Biochemist: How does an antibody grip a site made mostly of glycine-rich loops, with hydrophobic and charged side chains scattered among them? The target is the head domain of a Siphoviridae phage baseplate receptor-binding protein.

Target sequence: MAKLKKITEGMANGCAAIDENFNALNDELSTSTSATLNIGNGLSIKFTKKGLGIVQAEFKGVLTAVKAGEEMRGSGSVWVSQNFCPPETISLAGHFAGGNDSFHIDIEPTGRVVWFGPVLSGSGATPRGTVLYFAK

Starting antibody Fv: VH: QVQLVQSGAEVKKPGSSVKVSCKASGYNFLDGSIHWVRQAPGQGLEWMGEIIPFDDKTDYNQRFKGRVTITADESTSTAYMELSSLRSEDTAVYYCARKLYRGGRTELIWGQGTLVTVSS VL: DIVMTQTPLSLSVTPGQPASISCRSSQSLEFDPGSYPLHWYLQKPGQSPQLLIYEASNRESGVPDRFSGSGSGTDFTLKISRVEAEDVGVYYCMQYLTTRLTFGQGTKLEIK

The two are predicted to dock like this:
């Protein structure tokens, strides 16, 4: 979060302090960090964090077998990095390419991800969609 | 009408490379994944690898380590499989197949196959 | 990798007689009770593989009811109750539990 100077009546260099505050806010709004994380069960998510803690999540990959209510995991999988984690458990909705089926996942503040789509018995489903949420 | 149309038969010399194309039509090329599977004469089906065109992400059978490269070109809706350092045992029919989950199940749609003959 | 083993590798059958093909996986394909990521294909001479049975036991649309699939865990079976001349070809099981597809060696069915 940008740290702003207090503006008071009659302060020395008031115009410069105001300009510094606008520059600090503008720099905050211009921030962007991005990572593509292997979430598990064939799901990857590209996270892009913008100013004000807004995160864009884009679903990628081809899913493998997974059950509803199950933590997503697998070889090389990671929990969501702390800088992309929500302050409370959130649900992110997506869909499968090539059809009308949908799913959601829950992201916990710890970065743990839980599948709440259909039971998938094998590989093949293509998770797609782009959603926004607020980080911690 | 989902279709995968592969390039024509090739005759190659040992030590050379071959690049087989697989042109997709009738669906969004970025949906699902494209697999490559080969079949030597009188033999069974052998998985070579996969590409997910949306991610440009690949996975290969260890047996072909370093010799197979799978790519995709979204602008032409075409996937490619290149096999290098060819040997006579690489003589086979090479198939592409689209893997997609639709209607509650996984489907494979197969191309027509491409015969590659490796001979001196 | 999950190894798929088919038996027999060859069948010679008199028309009208039954046929049975076994497929065994090197590890369980049962992810959820009753869910088996295993397909059966028929490859007729000069053609690409055609889906016969999906998810171990479900017939694909247009496949005659003389074809049936069964099994669980590591052991799966394709049965043809009455073989017809059009059934000639090579039968394959395929697993898709993971992104890596593996196939049985194939069973060649011939008419006697």
């Amino acid at each position: 979060m940008a740290k702003l100077k207090k503006i008071t009546e009659g302060m020395a260099n008031g115009c410069a302090a105001i300009d510094e505050n606008f520059n600090a806010l503008n720099d905050e709004l211009s921030t962007s960090t991005s990572a593509t994380l292997n979430i598990g069960n064939g799901l990857s998510i590209k996270f892009t964090k913008k100013g004000l803690g807004i995160v864009q999540a884009e679903f990628k990959g081809v899913l493998t077998a997974v059950k509803a209510g199950e933590e997503m995991r697998g070889s090389g999988s990671v929990w969501v990095s702390q800088n992309f984690c929500p302050p409370e458990t959130i649900s992110l909705a997506g869909h499968f390419a090539g059809g009308n089926d949908s799913f959601h996942i829950d992201i916990e503040p710890t970065g743990r991800v839980v599948w709440f789509g259909p039971v998938l018995s094998g590989s093949g489903a293509t998770p797609r969609g782009t959603v926004l949420y607020f980080a911690k | 009408q989902v279709q995968l149309v592969q390039s024509g038969a090739e005759v190659k010399k040992p030590g050379s490379s071959v690049k087989v194309s697989c042109k997709a039509s009738g669906y969004n090329f970025l949906d699902g994944s494209i697999h490559w599977v080969r079949q030597a004469p009188g033999q069974g089906l052998e998985w070579m690898g996969e590409i997910i065109p949306f991610d440009d992400k690949t996975d290969y059978n260890q047996r072909f380590k370093g010799r197979v490269t799978i790519t995709a070109d979204e602008s032409t809706s075409t996937a490619y499989m290149e096999l290098s350092s060819l040997r006579s045992e690489d003589t086979a029919v090479y198939y592409c197949a689209r893997k997609l989950y639709r209607g509650g199940r996984t489907e494979l749609i197969w191309g027509q196959g491409t015969l590659v003959t490796v001979s001196s | 990798d999950i190894v798929m083993t088919q038996t027999p590798l060859s069948l010679s059958v008199t028309p009208g007689q039954p046929a049975s093909i076994s497929c065994r996986s090197s590890q369980s394909l049962e992810f959820d009770p009753g869910s088996y990521p295993l397909h059966w294909y028929l490859q007729k001479p000069g053609q690409s593989p055609q889906l016969l049975i999906y998810e171990a036991s479900n017939r694909e649309s247009g496949v005659p009811d003389r074809f049936s699939g069964s099994g669980s865990g590591t052991d799966f079976t394709l049965k043809i109750s009455r073989v017809e001349a059009e059934d000639v070809g090579v039968y394959y099981c395929m697993q898709y539990l993971t992104t890596r597809l593996t196939f049985g060696q194939g069973t060649k069915l011939e008419i006697k």

Structural biologist: Every structure and binding effect here is computed, not measured. Numbering runs sequentially along each chain.

Biochemist: What happens to affinity with heavy-chain p.Phe54Ala + light-chain p.Thr99Gly?

Structural biologist: Predicted affinity holds steady, so the start remains the current lead. In CDR-H2, Phe54 rests against target Lys60 and Arg128, whereas alanine only grazes Val62. Heavy-chain Asp31 gains a salt bridge to target Arg128, perhaps compensating. Light-chain position 99 makes little contact either way.

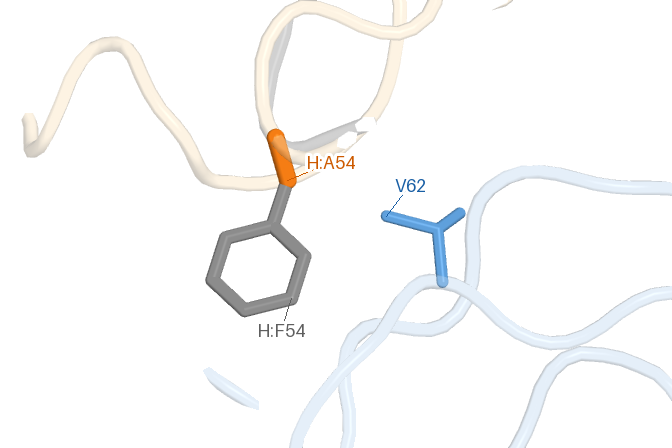
Heavy-chain p.Phe54Ala near target Val62, with the old side chain gray, the new orange and the target blue. Throughout, dashed lines are the polar contacts of just the one model drawn; a bond that most other predictions lack is treated as absent in the text.

Biochemist: After heavy-chain p.Gly32Lys + p.Thr106Leu + light-chain p.Glu55Ala, is binding more or less avid?

Structural biologist: Far less, the prediction suggests, with no reliable placement. In the current lead, heavy-chain Thr106 hydrogen-bonds to target Ser123's backbone, while the other two residues only brush the target. Losing that bond or crowding in lysine could be responsible.

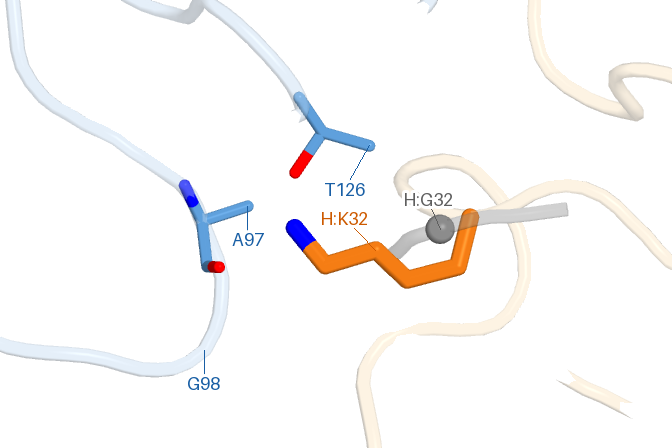
Heavy-chain p.Gly32Lys overlaid on the earlier pose, near target Ala97, Gly98 and Thr126.

Biochemist: Is light-chain p.Tyr96Ser tolerated without loss of affinity?

Structural biologist: Yes, predicted affinity even improves, making this the current lead. This CDR-L3 position gives up its hydrogen bonds to target Ser123. Elsewhere, heavy-chain Asp31 pairs with target Arg128, and heavy-chain Gly32 bonds to target Thr126, so the benefit may be indirect.

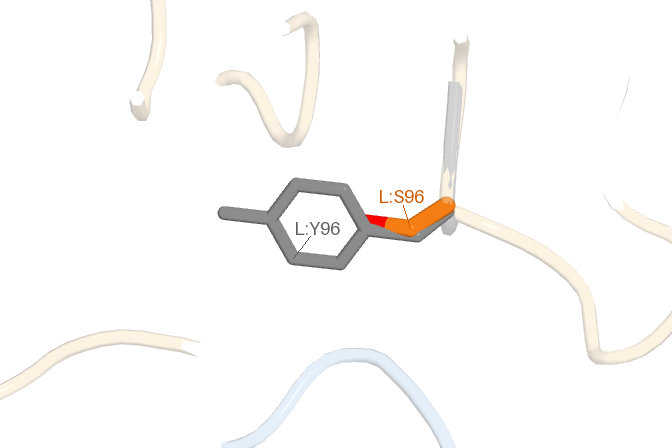
Light-chain p.Tyr96Ser, with no target residue close enough to draw.

Biochemist: Is heavy-chain p.Gly104Ala harmful or helpful?

Structural biologist: Very harmful, apparently: no dependable complex is predicted. In CDR-H3, Gly104 hydrogen-bonds through its backbone to target Asp101. Even a methyl group may crowd that approach or disfavor the loop's shape.

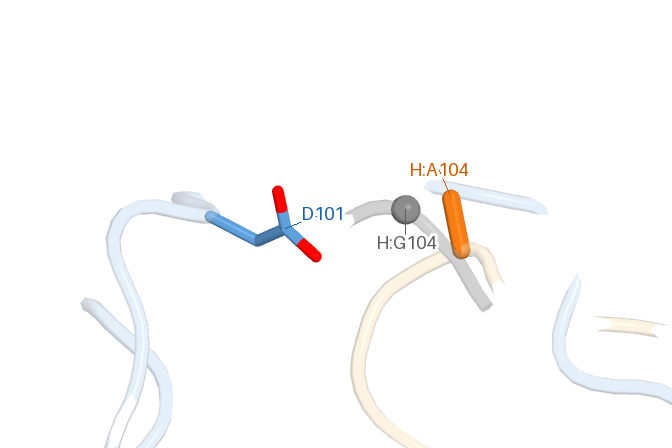
Heavy-chain p.Gly104Ala beside target Asp101.

Biochemist: Does heavy-chain p.Phe54His compromise recognition?

Structural biologist: Yes, predicted recognition suffers badly, and placement becomes uncertain. Phenylalanine lies against target Lys60 and Gly61. Since alanine is tolerated in the earlier pair, histidine's polarity is a likelier problem than its smaller size.

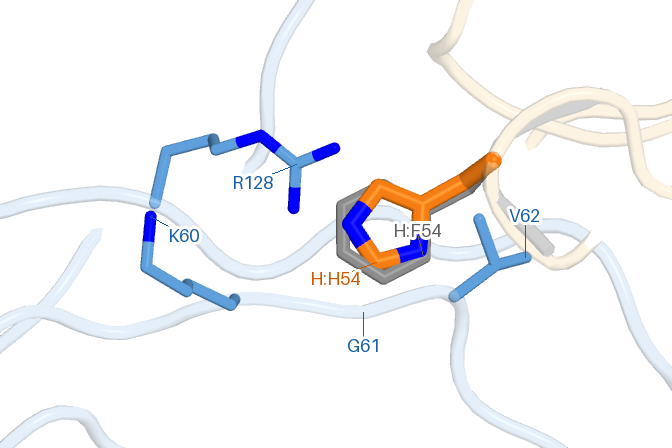
Heavy-chain p.Phe54His overlaid on the earlier pose, near target Lys60, Gly61, Val62 and Arg128.

Biochemist: Does the antibody bind better with light-chain p.Phe31Leu?

Structural biologist: No, modelled binding is about the same, and the current lead stays. In CDR-L1, leucine loses packing against target Ala65 through Lys67 but keeps the Lys67 hydrogen bond and covers Val119 through Ser121, which apparently suffices.

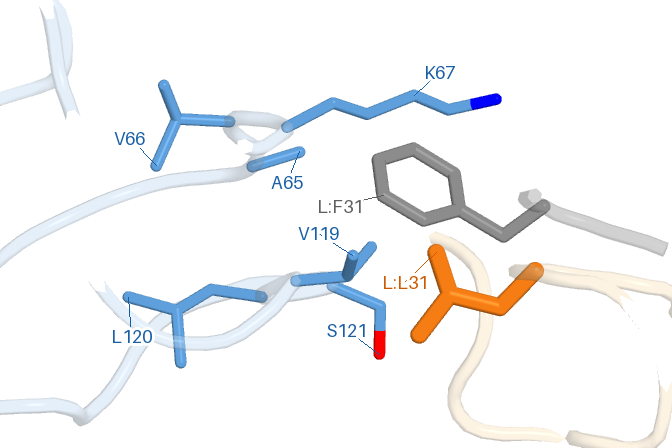
Light-chain p.Phe31Leu among target Ala65 through Lys67 and Val119 through Ser121.

Biochemist: What does heavy-chain p.Gly103Tyr do to affinity?

Structural biologist: Computed affinity holds steady, and the edit is not kept. The backbone bond to target Asp101 survives, and tyrosine adds contact with Gly99 and Asn100 without evident benefit.

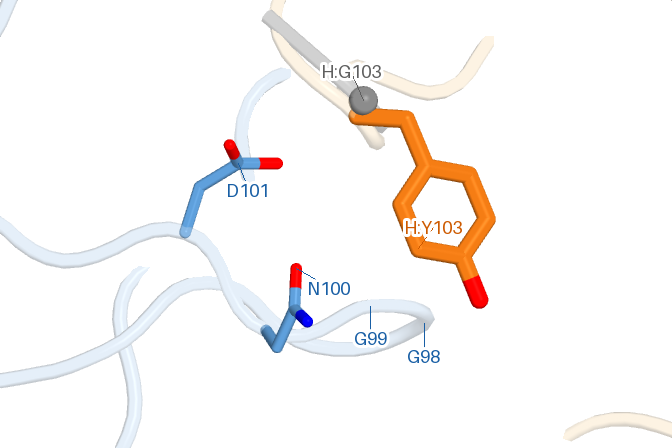
Heavy-chain p.Gly103Tyr beside target Gly98 through Asp101.

Biochemist: After heavy-chain p.Gly32His + p.Arg102Ile + light-chain p.Thr99Ile, is the target held more or less avidly?

Structural biologist: Less avidly, by prediction. Histidine still bonds to target Thr126, but heavy-chain Ile102 largely loses arginine's contact with target Gly98, while light-chain Ile99 reaches target Thr64. The antibody shifts, and heavy-chain Glu50 loses its bond to target Ser123. No single edit can be blamed.

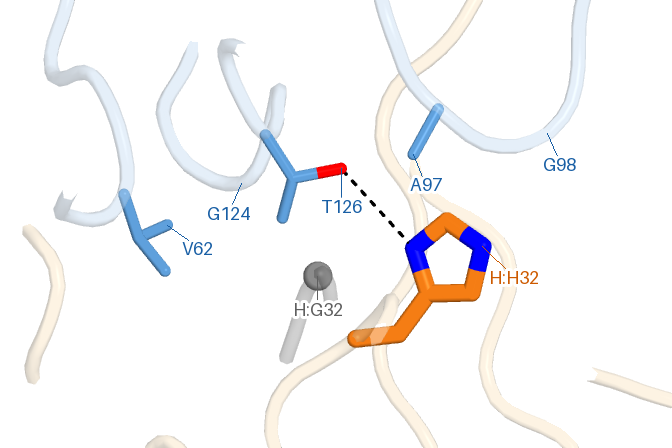
Heavy-chain p.Gly32His near target Ala97, Gly98 and Thr126.

Biochemist: Is heavy-chain p.Phe54Tyr + p.Tyr101Gly + light-chain p.Thr99Asp tolerated?

Structural biologist: No, predicted affinity drops sharply, leaving no trustworthy structure. Heavy-chain Tyr101 ordinarily nestles among target Phe96, Asp101, Pro118, Leu120 and Ala125. Glycine would vacate that largely hydrophobic patch, though the other edits may contribute.

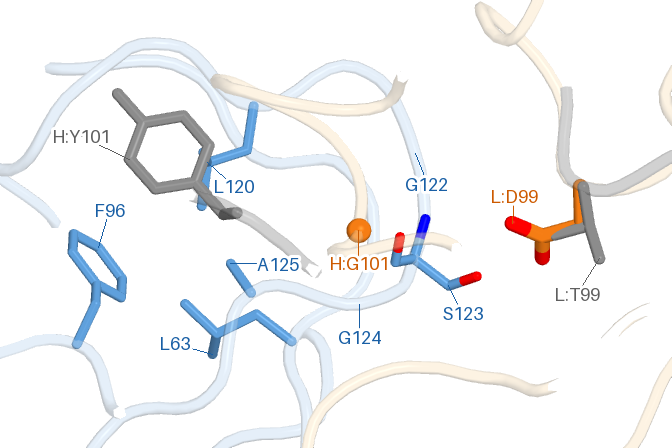
Heavy-chain p.Tyr101Gly + light-chain p.Thr99Asp overlaid on the earlier pose, near target Phe96, Leu120 and Ser123.

Biochemist: Does heavy-chain p.Ser33Thr + p.Phe54Tyr + light-chain p.Phe31Leu harm or help?

Structural biologist: It is predicted to help, and this design becomes the current lead. In CDR-H1, threonine presses against target Ser123, which serine only skims. Tyrosine keeps contact with target Lys60 and Gly61, and leucine with Val119 through Ser121. Threonine's extra methyl may improve the fit, but no design isolates it.

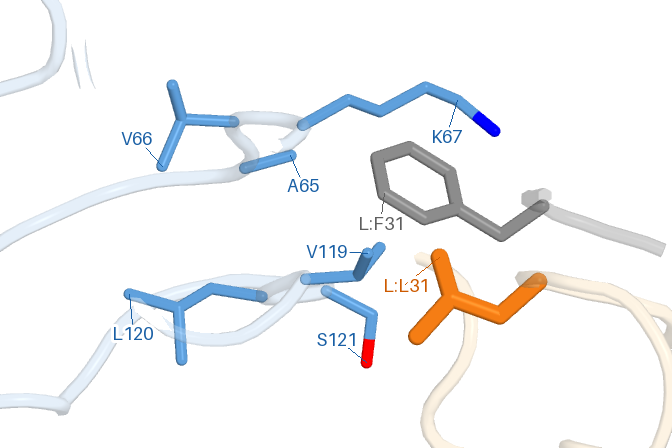
Light-chain p.Phe31Leu near target Lys67 and Val119 through Ser121.

Biochemist: Does heavy-chain p.Gly32Leu + p.Tyr101Leu + p.Arg102Asn compromise recognition?

Structural biologist: Yes, severely in the prediction, which finds no convincing arrangement. Leucine might disturb Gly32's backbone bond to target Thr126, or replace Tyr101's flat ring poorly against target Phe96, Leu120 and Ala125. Arg102 has little contact to lose, but the effects cannot be separated.

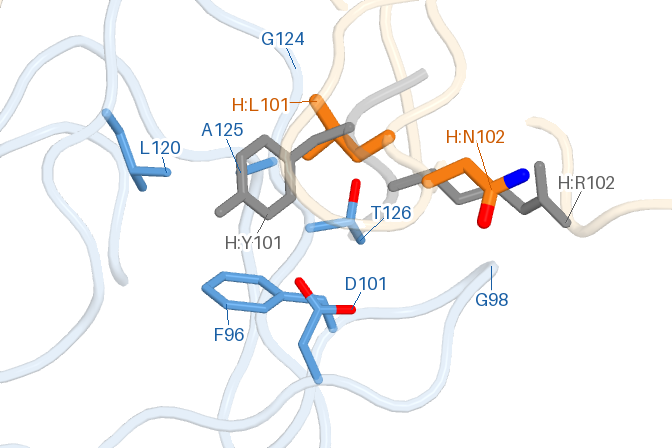
Heavy-chain p.Tyr101Leu + p.Arg102Asn overlaid on the earlier pose, near target Phe96, Gly98, Asp101 and Leu120.

Biochemist: Is binding better with light-chain p.Ser35Ile + p.Ser96Tyr?

Structural biologist: Yes, predicted binding is better, and both edits enter the current lead. Isoleucine meets target Val119, a hydrophobic match where serine has no steady contact. Restored Tyr96 keeps serine's backbone bond to target Ser121, and CDR-H3 gains bonds to target Gly98 and Asp101. Since serine at 96 fares better earlier, isoleucine may supply the gain, though it is not tested alone.

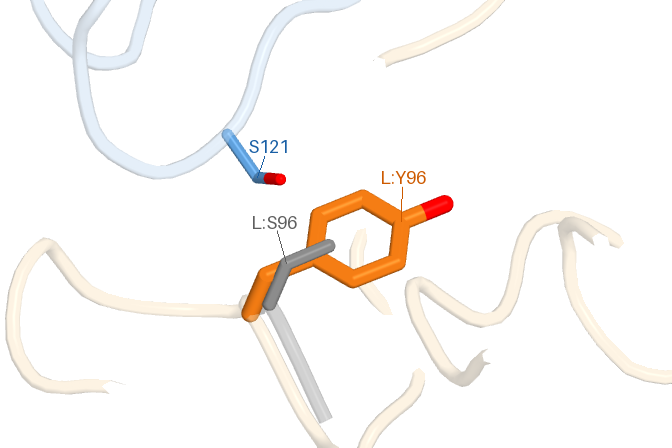
Light-chain p.Ser96Tyr beside target Ser121.

Biochemist: What happens to affinity when heavy-chain p.Tyr54Glu is introduced?

Structural biologist: Computed affinity falls steeply. Glutamate trades ring packing for a salt bridge to target Arg128 and a bond to Gly61's backbone. Meanwhile, heavy-chain Thr33 loses its packing with target Ser123, and heavy-chain Glu50 and Lys99 lose their hydrogen bonds to it. The new charge pair may pull the interface out of register.

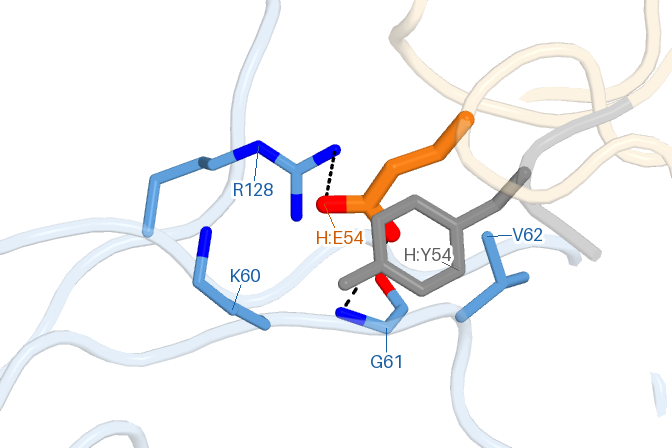
Heavy-chain p.Tyr54Glu near target Lys60, Gly61, Val62 and Arg128.

Biochemist: Does heavy-chain p.Tyr101Thr make binding more or less avid?

Structural biologist: Far less avid, it seems, with no credible complex modelled. Threonine is probably too short to span target Phe96, Pro118, Leu120 and Ala125 as tyrosine does. Here the loss belongs to this position alone.

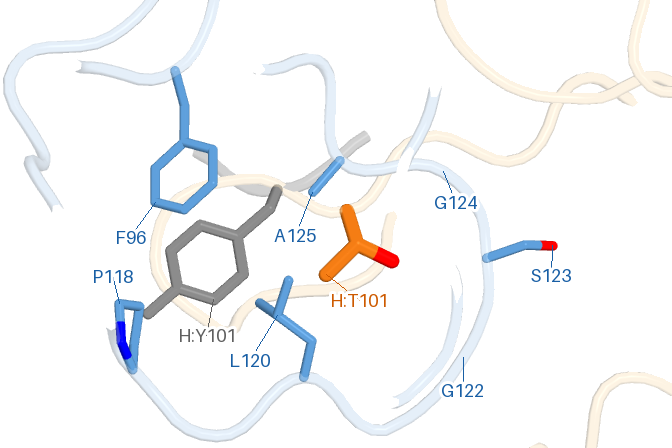
Heavy-chain p.Tyr101Thr near target Phe96, Pro118, Leu120 and Ala125.

Biochemist: Is heavy-chain p.Tyr54Phe + p.Lys99Leu + p.Tyr101Phe tolerated without loss of affinity?

Structural biologist: No, predicted affinity declines. Both phenylalanines preserve the ring contacts, but leucine lacks lysine's hydrogen bond to target Ser123's backbone. Heavy-chain Thr33 and Glu50 also let go of that serine. This disrupted network is a plausible cause, though the missing hydroxyls may matter too.

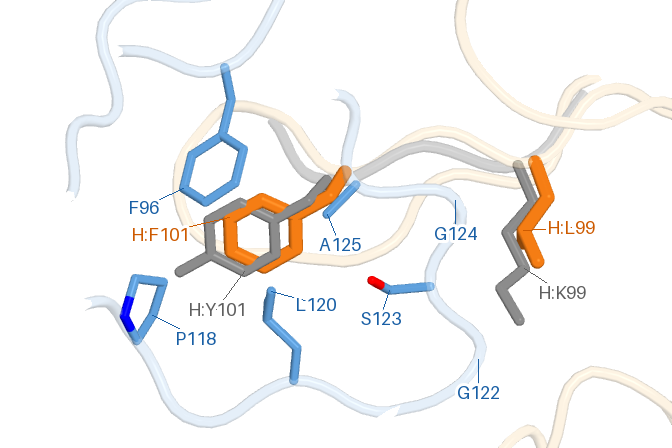
Heavy-chain p.Lys99Leu + p.Tyr101Phe near target Phe96, Leu120 and Ser123.

Biochemist: Is heavy-chain p.Leu100Ile harmful or helpful?

Structural biologist: Neither, by prediction, so the current lead stands. Both isomers only brush the target around Ala97 and Gly124, presumably leaving little to gain or lose.

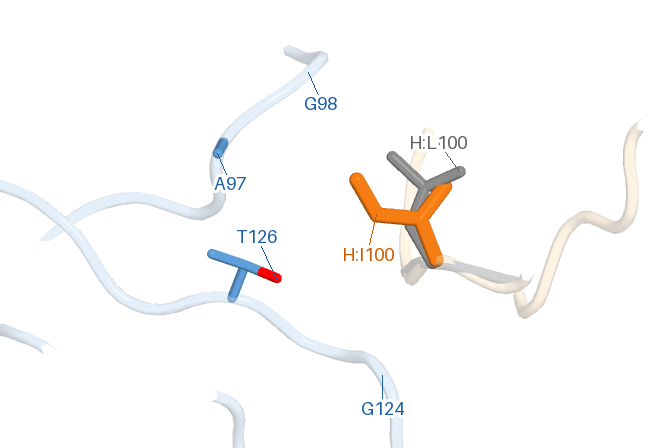
Heavy-chain p.Leu100Ile near target Ala97, Gly98, Gly124 and Thr126.

Biochemist: Which design is best overall?

Structural biologist: The one carrying heavy-chain p.Ser33Thr + p.Phe54Tyr + light-chain p.Phe31Leu + p.Ser35Ile. Its predicted binding is far better than the start's, with moderate confidence in the interface.

Its sequence: VH: QVQLVQSGAEVKKPGSSVKVSCKASGYNFLDGTIHWVRQAPGQGLEWMGEIIPYDDKTDYNQRFKGRVTITADESTSTAYMELSSLRSEDTAVYYCARKLYRGGRTELIWGQGTLVTVSS VL: DIVMTQTPLSLSVTPGQPASISCRSSQSLELDPGIYPLHWYLQKPGQSPQLLIYEASNRESGVPDRFSGSGSGTDFTLKISRVEAEDVGVYYCMQYLTTRLTFGQGTKLEIK

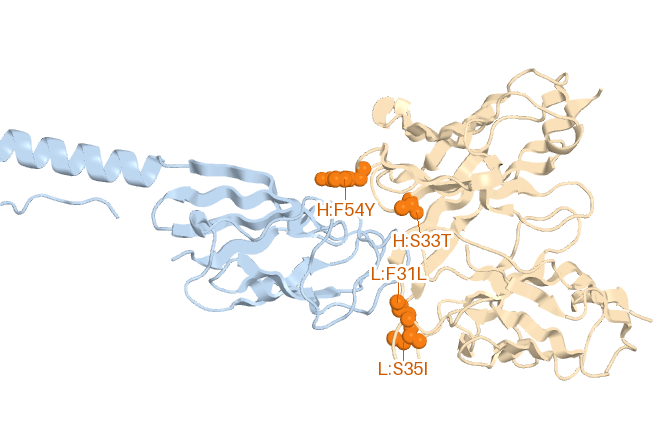
The whole final complex, with the target pale blue, the antibody pale orange and side chains differing from the start as orange spheres.

Biochemist: So what does this target want from a binder?

Structural biologist: The predictions favor an aromatic ring at heavy-chain 101, against target Phe96 and Leu120, and tyrosine or phenylalanine at heavy-chain 54, against target Lys60 and Gly61. They favor heavy-chain Thr33, Glu50 and Lys99 around target Ser123, heavy-chain Asp31 opposite target Arg128, and hydrophobic side chains at light-chain 31 and 35 over target Val119.

They also favor keeping glycine at heavy-chain 104 and, less certainly, 32, where the backbone makes the hydrogen bonds. Avoid a small residue at heavy-chain 101, histidine or glutamate at heavy-chain 54, and new contacts that come at the expense of the network around target Ser123.